# Mutating a nanobody against a DUF4842 protein

The target is a bacterial DUF4842 domain-containing protein.

Target sequence: MRSFAQIDENNIVVNVAIFEDGLTPVDLGWSGWYETADNIRKNVAGPGSTFVPTADGYPLGLFHEPSPHNGWVLDANYDWQPPADKPYPEGFGEEGGTAWKWDDVMEDWFELTPIPEPE

Starting nanobody, numbered sequentially along its chain: DVQLVESGGGLVQPGGSLRLSCAASGDVSSILLMGWYRQAPGKQRELVATIINTGGINYADSVKGRFTISRDNAKNTVYLQMNSLRPEDTAVYYCNAAAPYTEILIKRYWGQGTLVTVSS

Computed backbone of the complex, before any changes:
């Protein structure tokens, strides 16, 4: 089975459909549909994803999700990153280190308080 | 669910004509495409002709000018008029439809096939 995303005039995905083998949107006379998968056009697209028709390394274009966090920006590879003035904290994601979370209201990192161990 | 029943196959001499019919039943209001495929012994199934719900028609190059697909929307039936038949047109002819199965899945449905033999 193959998945296809339909884009609007602003390159925003508005529908997704799955086609049985040997069938494509073109066979149905459907225009504005582009195949999407983990290894096709970078990311699996869903409603609200953005289609980039041409990008370096992606001659068929790519899809990227909406920003996962307020204040984040796309890098040159179309991956979402924190803004340059608020990089990942030192030790982010390390086992046994300080836990950090992004605050969408403050648009900044905050330290998670550990839950006390039950006695 | 969609069921497809083909009819009209048979034995015909080269240069002759046959008309195939395919009646659709079940959830027919959602059908997006109907068409004909064929499979000769030892070969892969190949497209012959399709007609989409908006009226667009597509033919395989090997049948253009000889075969005509048409649809009777009131009867949910598609026809294949085959003229100037050749021995290489010998095959089992399958009716095919495409229709939504879920909100996002477009599924294909197949009939059981009807045999066309073109022989001297």
């Amino acid at each position: 089975m193959r998945s296809f995303a339909q884009i609007d005039e602003n390159n925003i995905v508005v529908n997704v459909a799955i086609f049985e083998d040997g069938l494509t949107p073109v066979d149905l006379g459907w225009s504005g549909w582009y195949e999407t998968a983990d290894n096709i056009r970078k990311n699996v697209a869903g409603p609200g994803s953005t289609f980039v028709p041409t990008a370096d390394g992606y001659p068929l274009g790519l899809f990227h999700e909406p920003s996962p966090h307020n204040g984040w920006v796309l890098d040159a590879n179309y991956d979402w990153q924190p803004p340059a003035d608020k990089p990942y904290p030192e030790g982010f994601g390390e086992e046994g280190g300080t836990a950090w979370k992004w605050d969408d209201v403050m648009e900044d990192w905050f330290e998670l308080t550990p839950i006390p161990e039950p006695e | 669910d969609v069921q497809l029943v083909e009819s009209g196959g048979g034995l015909v001499q080269p240069g002759g004509s046959l008309r195939l019919s395919c009646a659709a039943s079940g959830d027919v209001s959602s059908i997006l495409l109907m068409g004909w495929y064929r499979q000769a012994p030892g070969k892969q199934r190949e497209l012959v002709a399709t007609i989409i719900n908006t009226g667009g028609i597509n033919y395989a190059d090997s049948v253009k000018g000889r075969f005509t697909i048409s649809r009777d929307n009131a009867k949910n039936t598609v026809y294949l008029q085959m003229n100037s038949l050749r021995p290489e047109d010998t095959a089992v002819y399958y009716c095919n439809a495409a229709a939504p199965y879920t909100e996002i899945l477009i599924k294909r449905y197949w009939g059981q096939g009807t045999l066309v033999t073109v022989s001297s």

All structures and effects on binding here are a model's predictions, presumably reasonable but not measured.

## Lys107Arg

Binder Lys107, in the CDR3 loop, lies against target Glu20. Is arginine a predicted gain, loss or wash?

Result: A wash, so the starting sequence remains the working design. Arginine forms a salt bridge with Glu20, but binder Arg108 loses its hydrogen bond to target Gly22, perhaps cancelling the benefit.

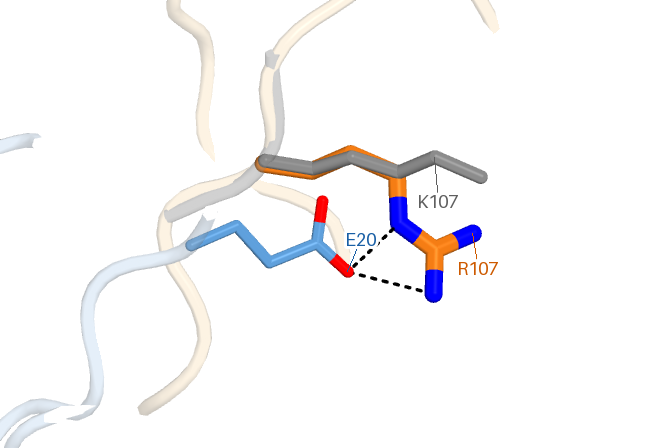
Lys107Arg beside target Glu20, with the old side chain gray, the new one orange and the target blue. Each close-up shows one of several predicted models, with close polar atoms joined by dashes; the text counts only contacts that most of the models share.

## Ile106Leu

Binder Ile106 pairs backbone to backbone with target Ile18 and Glu20 and touches Phe19. Is leucine predicted to be affinity-enhancing, affinity-reducing or affinity-neutral?

Result: Affinity-neutral in the model, and not kept. Leucine preserves those contacts and reaches target Trp30, so either aliphatic shape seems to fit.

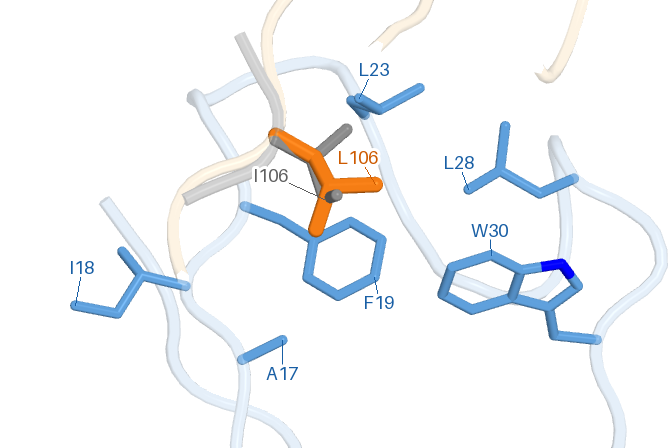
Ile106Leu among target Ile18, Phe19, Leu23 and Trp30.

## Ile104Thr

Binder Ile104 rests against target Ile18, and their backbones share a hydrogen bond. Does predicted binding drop with threonine?

Result: No, it climbs, and this becomes the working design. The backbone bond survives without the packing, while binder Lys107 gains a salt bridge to target Glu20. A smaller, polar residue may suit a partly exposed position, though the contacts do not settle the cause.

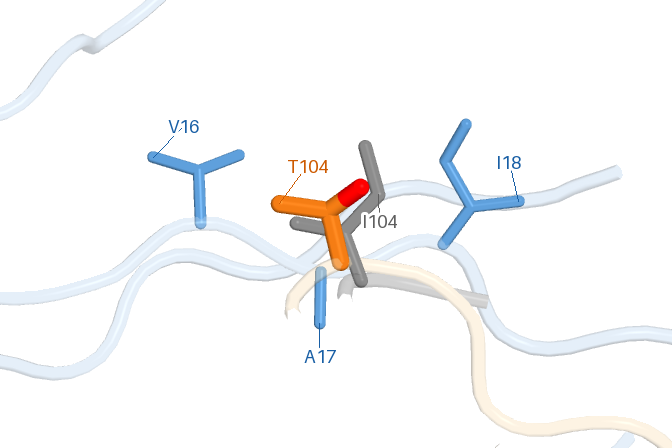
Ile104Thr beside target Val16, Ala17 and Ile18.

## Leu32Phe + Ile52Val + Arg108Asn

Binder Leu32 (CDR1) touches target Leu28 and Trp30, and binder Ile52 (CDR2) meets Leu28. Binder Arg108 hydrogen-bonds to target Glu20 and Asp21 and lies along Asp21 and Leu23. Would discarding this variant mean missing a better predicted binder?

Result: No, predicted binding falls sharply. Positions 32 and 52 keep their partners, but Asn108 retains only its backbone bond to Glu20. Asparagine may be too short, although the three effects cannot be separated.

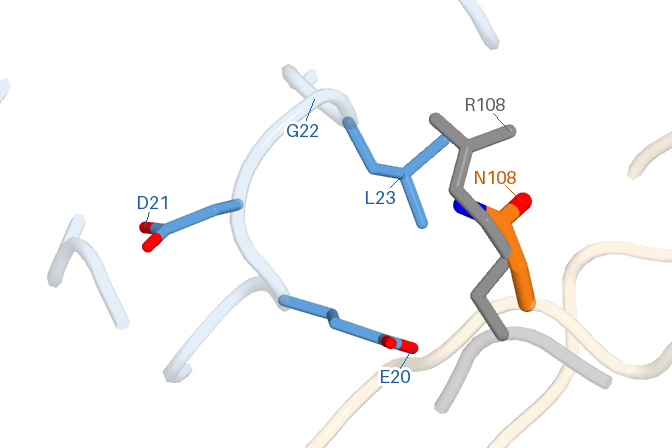
Arg108Asn beside target Glu20, Asp21 and Leu23.

## Ile106Val + Lys107Phe + Arg108Tyr

Together, these binder residues hold the target's Ile18–Asp21 stretch and Leu23 through hydrogen bonds, packing and the Lys107 salt bridge. Does the model expect a gain, loss or wash?

Result: A large loss. The model cannot place the binder reliably, so its new contacts are unknown. Replacing three consecutive side chains may unsettle the backbone pairing.

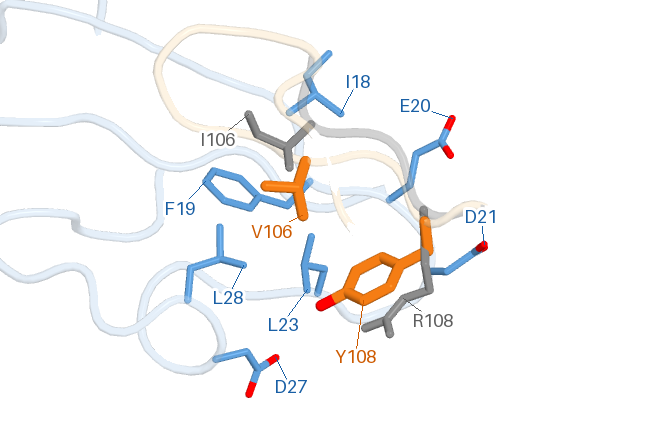
Ile106Val and Arg108Tyr laid onto the earlier pose, near target Phe19, Glu20 and Leu23.

## Ala98Tyr

Binder Ala98, in CDR3, touches target Leu23. Does tyrosine enhance, reduce or preserve predicted affinity?

Result: It reduces predicted affinity. Tyrosine adds a hydrogen bond to target Asp21's backbone and contact with Gly22, but binder Ile106 loses Leu23 and the Lys107 salt bridge disappears. In this setting, the ring may displace its neighbours.

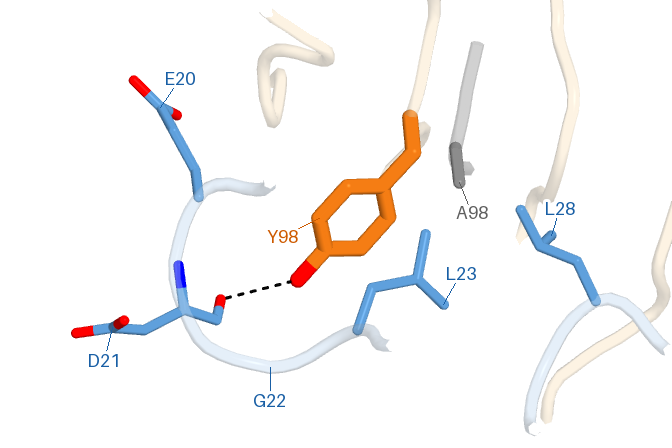
Ala98Tyr near target Asp21, Gly22 and Leu23.

## Leu33Phe + Ile52Val

Binder Leu33, in CDR1, touches target Asp27 and shares Leu28 with binder Ile52. Does this variant lower predicted binding?

Result: Yes, steeply. Phe33 exchanges Asp27 for target Leu23, which binder Ile106 no longer touches, while Val52 still reaches Leu28. Enlarging one side chain and shortening another plausibly spoils their shared fit.

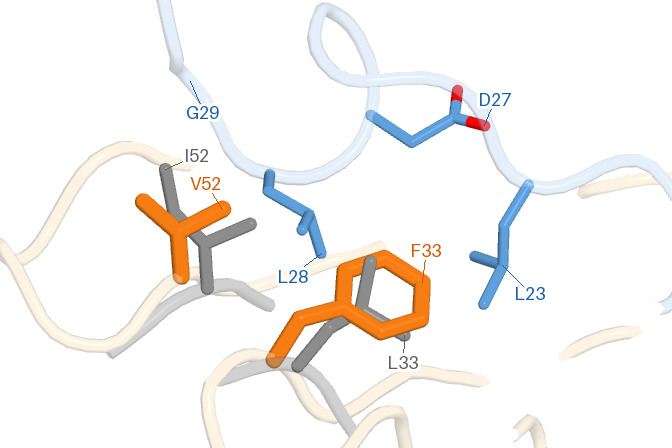
Leu33Phe + Ile52Val around target Leu23, Asp27 and Leu28.

## Arg108Lys

Binder Arg108 engages target Glu20, Asp21 and Leu23. Would skipping the lysine variant mean overlooking a better predicted binder?

Result: No, predicted binding declines. Lysine keeps the hydrogen bonds but no longer nestles against Asp21, and binder Lys107 lets go of Glu20. Positive charge alone apparently cannot replace arginine's shape here.

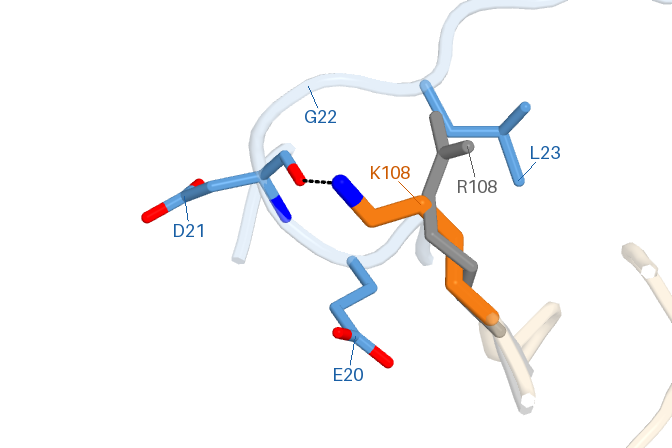
Arg108Lys beside target Glu20, Asp21 and Leu23.

## Leu33Ser + Ile52Val + Arg108Ile

Binder Leu33 and Ile52 both meet target Leu28, while binder Arg108 reaches target Glu20, Asp21 and Leu23. Is the prediction a gain, loss or wash?

Result: A large loss. The binder shifts: Ser33 hydrogen-bonds to target Trp30, Val52 only grazes the surface, and Ile108 loses Asp21. Less hydrophobic cover around Leu28 may contribute, but no mutation is isolated.

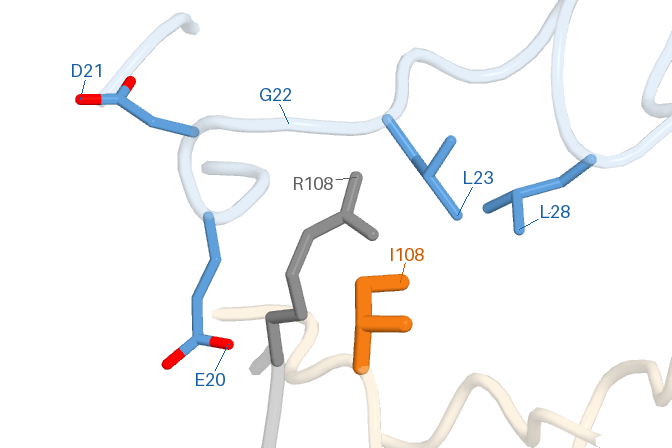
Arg108Ile near target Glu20, Asp21, Leu23 and Leu28.

## Ile106Met + Arg108Val

Binder Ile106 pairs with target Ile18 and Glu20 and touches Phe19 and Leu23. Binder Arg108 spans Glu20, Asp21 and Leu23. Is the computed effect affinity-enhancing, affinity-reducing or affinity-neutral?

Result: Strongly affinity-reducing in the model, with no dependable arrangement of the complex. Flexible methionine and short valine may support this segment poorly, but there are no contacts to confirm that.

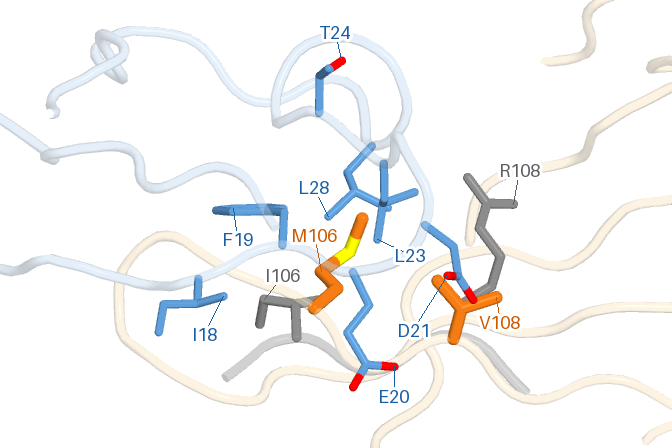
Ile106Met + Arg108Val laid onto the earlier pose, near target Phe19, Asp21 and Leu23.

## Leu33Phe

Binder Leu33 sits against target Asp27 and Leu28. Does predicted binding drop with phenylalanine alone?

Result: Yes, it drops. Again the ring reaches target Leu23 and binder Ile106 loses it, suggesting crowding. The decline is milder than for Leu33Phe + Ile52Val, implying that valine adds a cost in that pair.

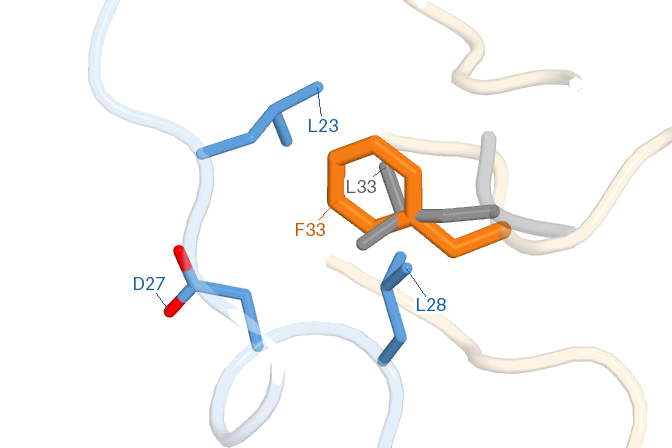
Leu33Phe beside target Leu23, Asp27 and Leu28.

## Thr104Arg

Binder Thr104 holds target Ile18 only through the backbone. Would leaving out the arginine variant sacrifice a better predicted binder?

Result: No, predicted binding is about the same, and threonine stays. Arginine makes the same bond and nothing more, consistent with a position that works mainly through its backbone.

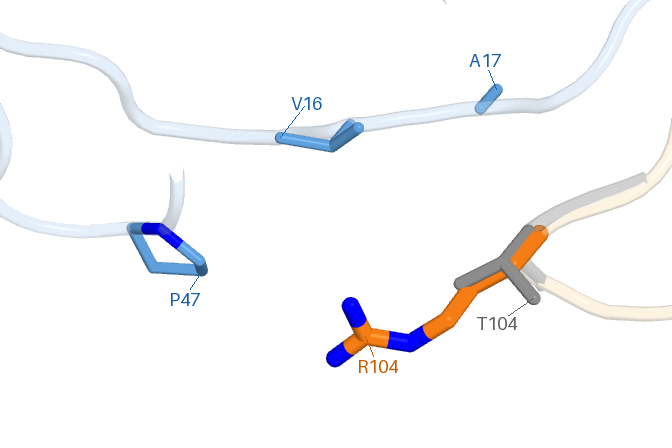
Thr104Arg near target Val16, Ala17 and Pro47.

## Pro100Trp + Leu105Lys

In the binder's CDR3, Pro100 has no lasting target contact, and Leu105 touches target Ile18. Is this pair a predicted gain, loss or wash?

Result: A gain, and both mutations join the working design. Trp100 settles against target Ala17 and Trp30, Lys105 keeps Ile18, and binder Tyr101 now hydrogen-bonds to target Glu20. Burying more hydrophobic surface under tryptophan is a plausible reason, though neither mutation is tested alone.

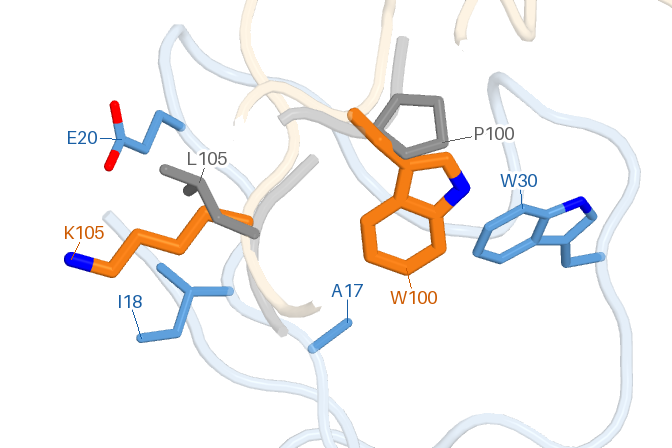
Pro100Trp + Leu105Lys with target Ala17, Ile18, Glu20 and Trp30.

## Ile52Trp

Binder Ile52 leans on target Leu28. Does tryptophan enhance, reduce or preserve predicted affinity?

Result: Predicted affinity is reduced. Tryptophan keeps Leu28 and adds a hydrogen bond to target Asp27's backbone, so the contacts do not explain the decline. Its bulk may be awkward here.

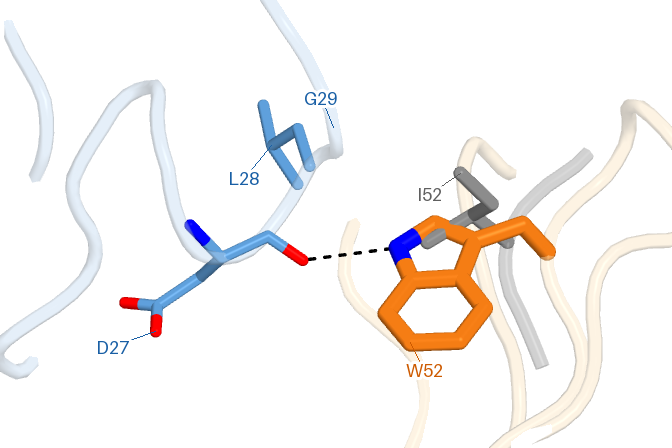
Ile52Trp beside target Asp27, Leu28 and Gly29.

## Leu33Gly + Tyr101Asn + Ile106Phe

Binder Leu33 touches target Leu28, and binder Tyr101 bonds to target Glu20. Binder Ile106 pairs with the target backbone and meets Phe19 and Trp30. Does predicted binding drop?

Result: Yes, sharply. The binder adopts a different pose, with its Phe106 against target Lys101 and Phe110, its Gly33 scarcely in contact and its Asn101 without a stable partner. The mutations probably remove too much support from the original site.

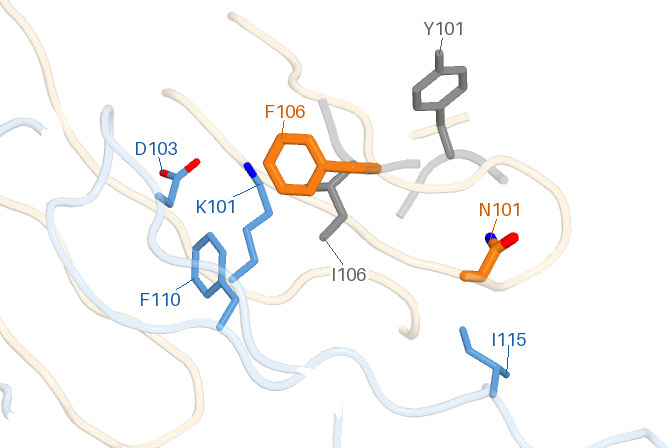
Tyr101Asn and Ile106Phe near target Lys101 and Phe110, with the old binder laid onto the new pose.

## Ala98Tyr + Lys105Tyr + Arg108Lys

Binder Ala98 touches target Leu23, binder Lys105 meets target Ile18, and binder Arg108 engages target Asp21 and Leu23. Would discarding this variant mean missing a better predicted binder?

Result: Yes, predicted binding improves, and this becomes the working design. Tyr105 spans target Met1, Ile18 and Glu20, hydrogen-bonding to Glu20. Tyr98 covers target Gly22 and Leu23, Lys108 engages Glu20, and both bond to Asp21's backbone. Ala98Tyr and Arg108Lys each hurt alone in the earlier design, so the gain may reflect Tyr105, cooperation between the mutations, or the changed background.

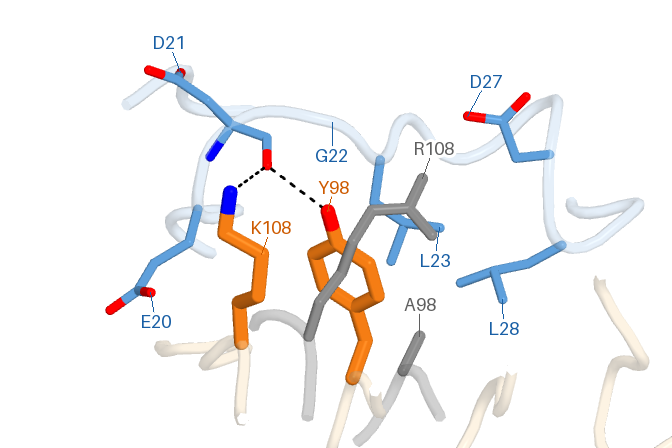
Ala98Tyr and Arg108Lys near target Glu20, Asp21, Gly22 and Leu23.

## What the predictions favor

The best design carries Ala98Tyr + Pro100Trp + Ile104Thr + Leu105Tyr + Arg108Lys. Its interface is confidently modelled, and it is predicted to bind far better than the start.

Final sequence: DVQLVESGGGLVQPGGSLRLSCAASGDVSSILLMGWYRQAPGKQRELVATIINTGGINYADSVKGRFTISRDNAKNTVYLQMNSLRPEDTAVYYCNAYAWYTETYIKKYWGQGTLVTVSS

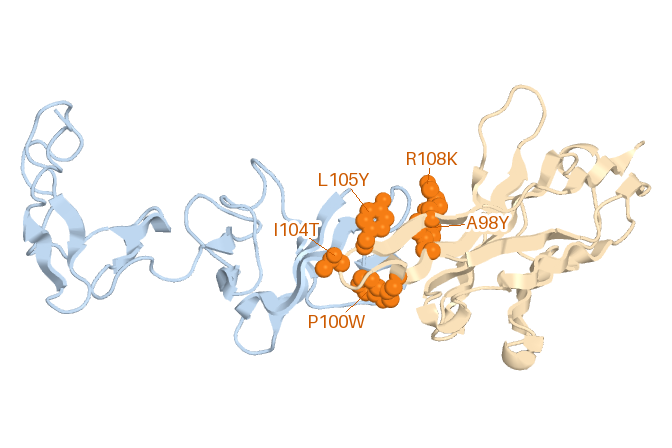
The final complex, with the target pale blue, the binder pale orange and mutated side chains as orange spheres.

The predictions favor a CDR3 that pairs with the target's strand, using the backbones of binder positions 104, 106 and 108 to hold target Ile18 and Glu20. Position 104 accepts polar threonine or arginine, and 106 suits isoleucine or leucine against target Phe19. Position 108 favors a long, positive side chain near the acidic Glu20–Asp21 loop, with the choice of arginine or lysine depending on its neighbours.

Around this core, the best combination places aromatic residues at binder positions 98, 100 and 105, covering target Leu23, Trp30 and Ile18 respectively. Their benefit appears only in combined variants.

The predictions also favor keeping binder Leu32, Leu33 and Ile52 around target Leu28. They argue against bulky rings at 33 or 52, and against combinations that shrink 33 or put uncharged residues at 108.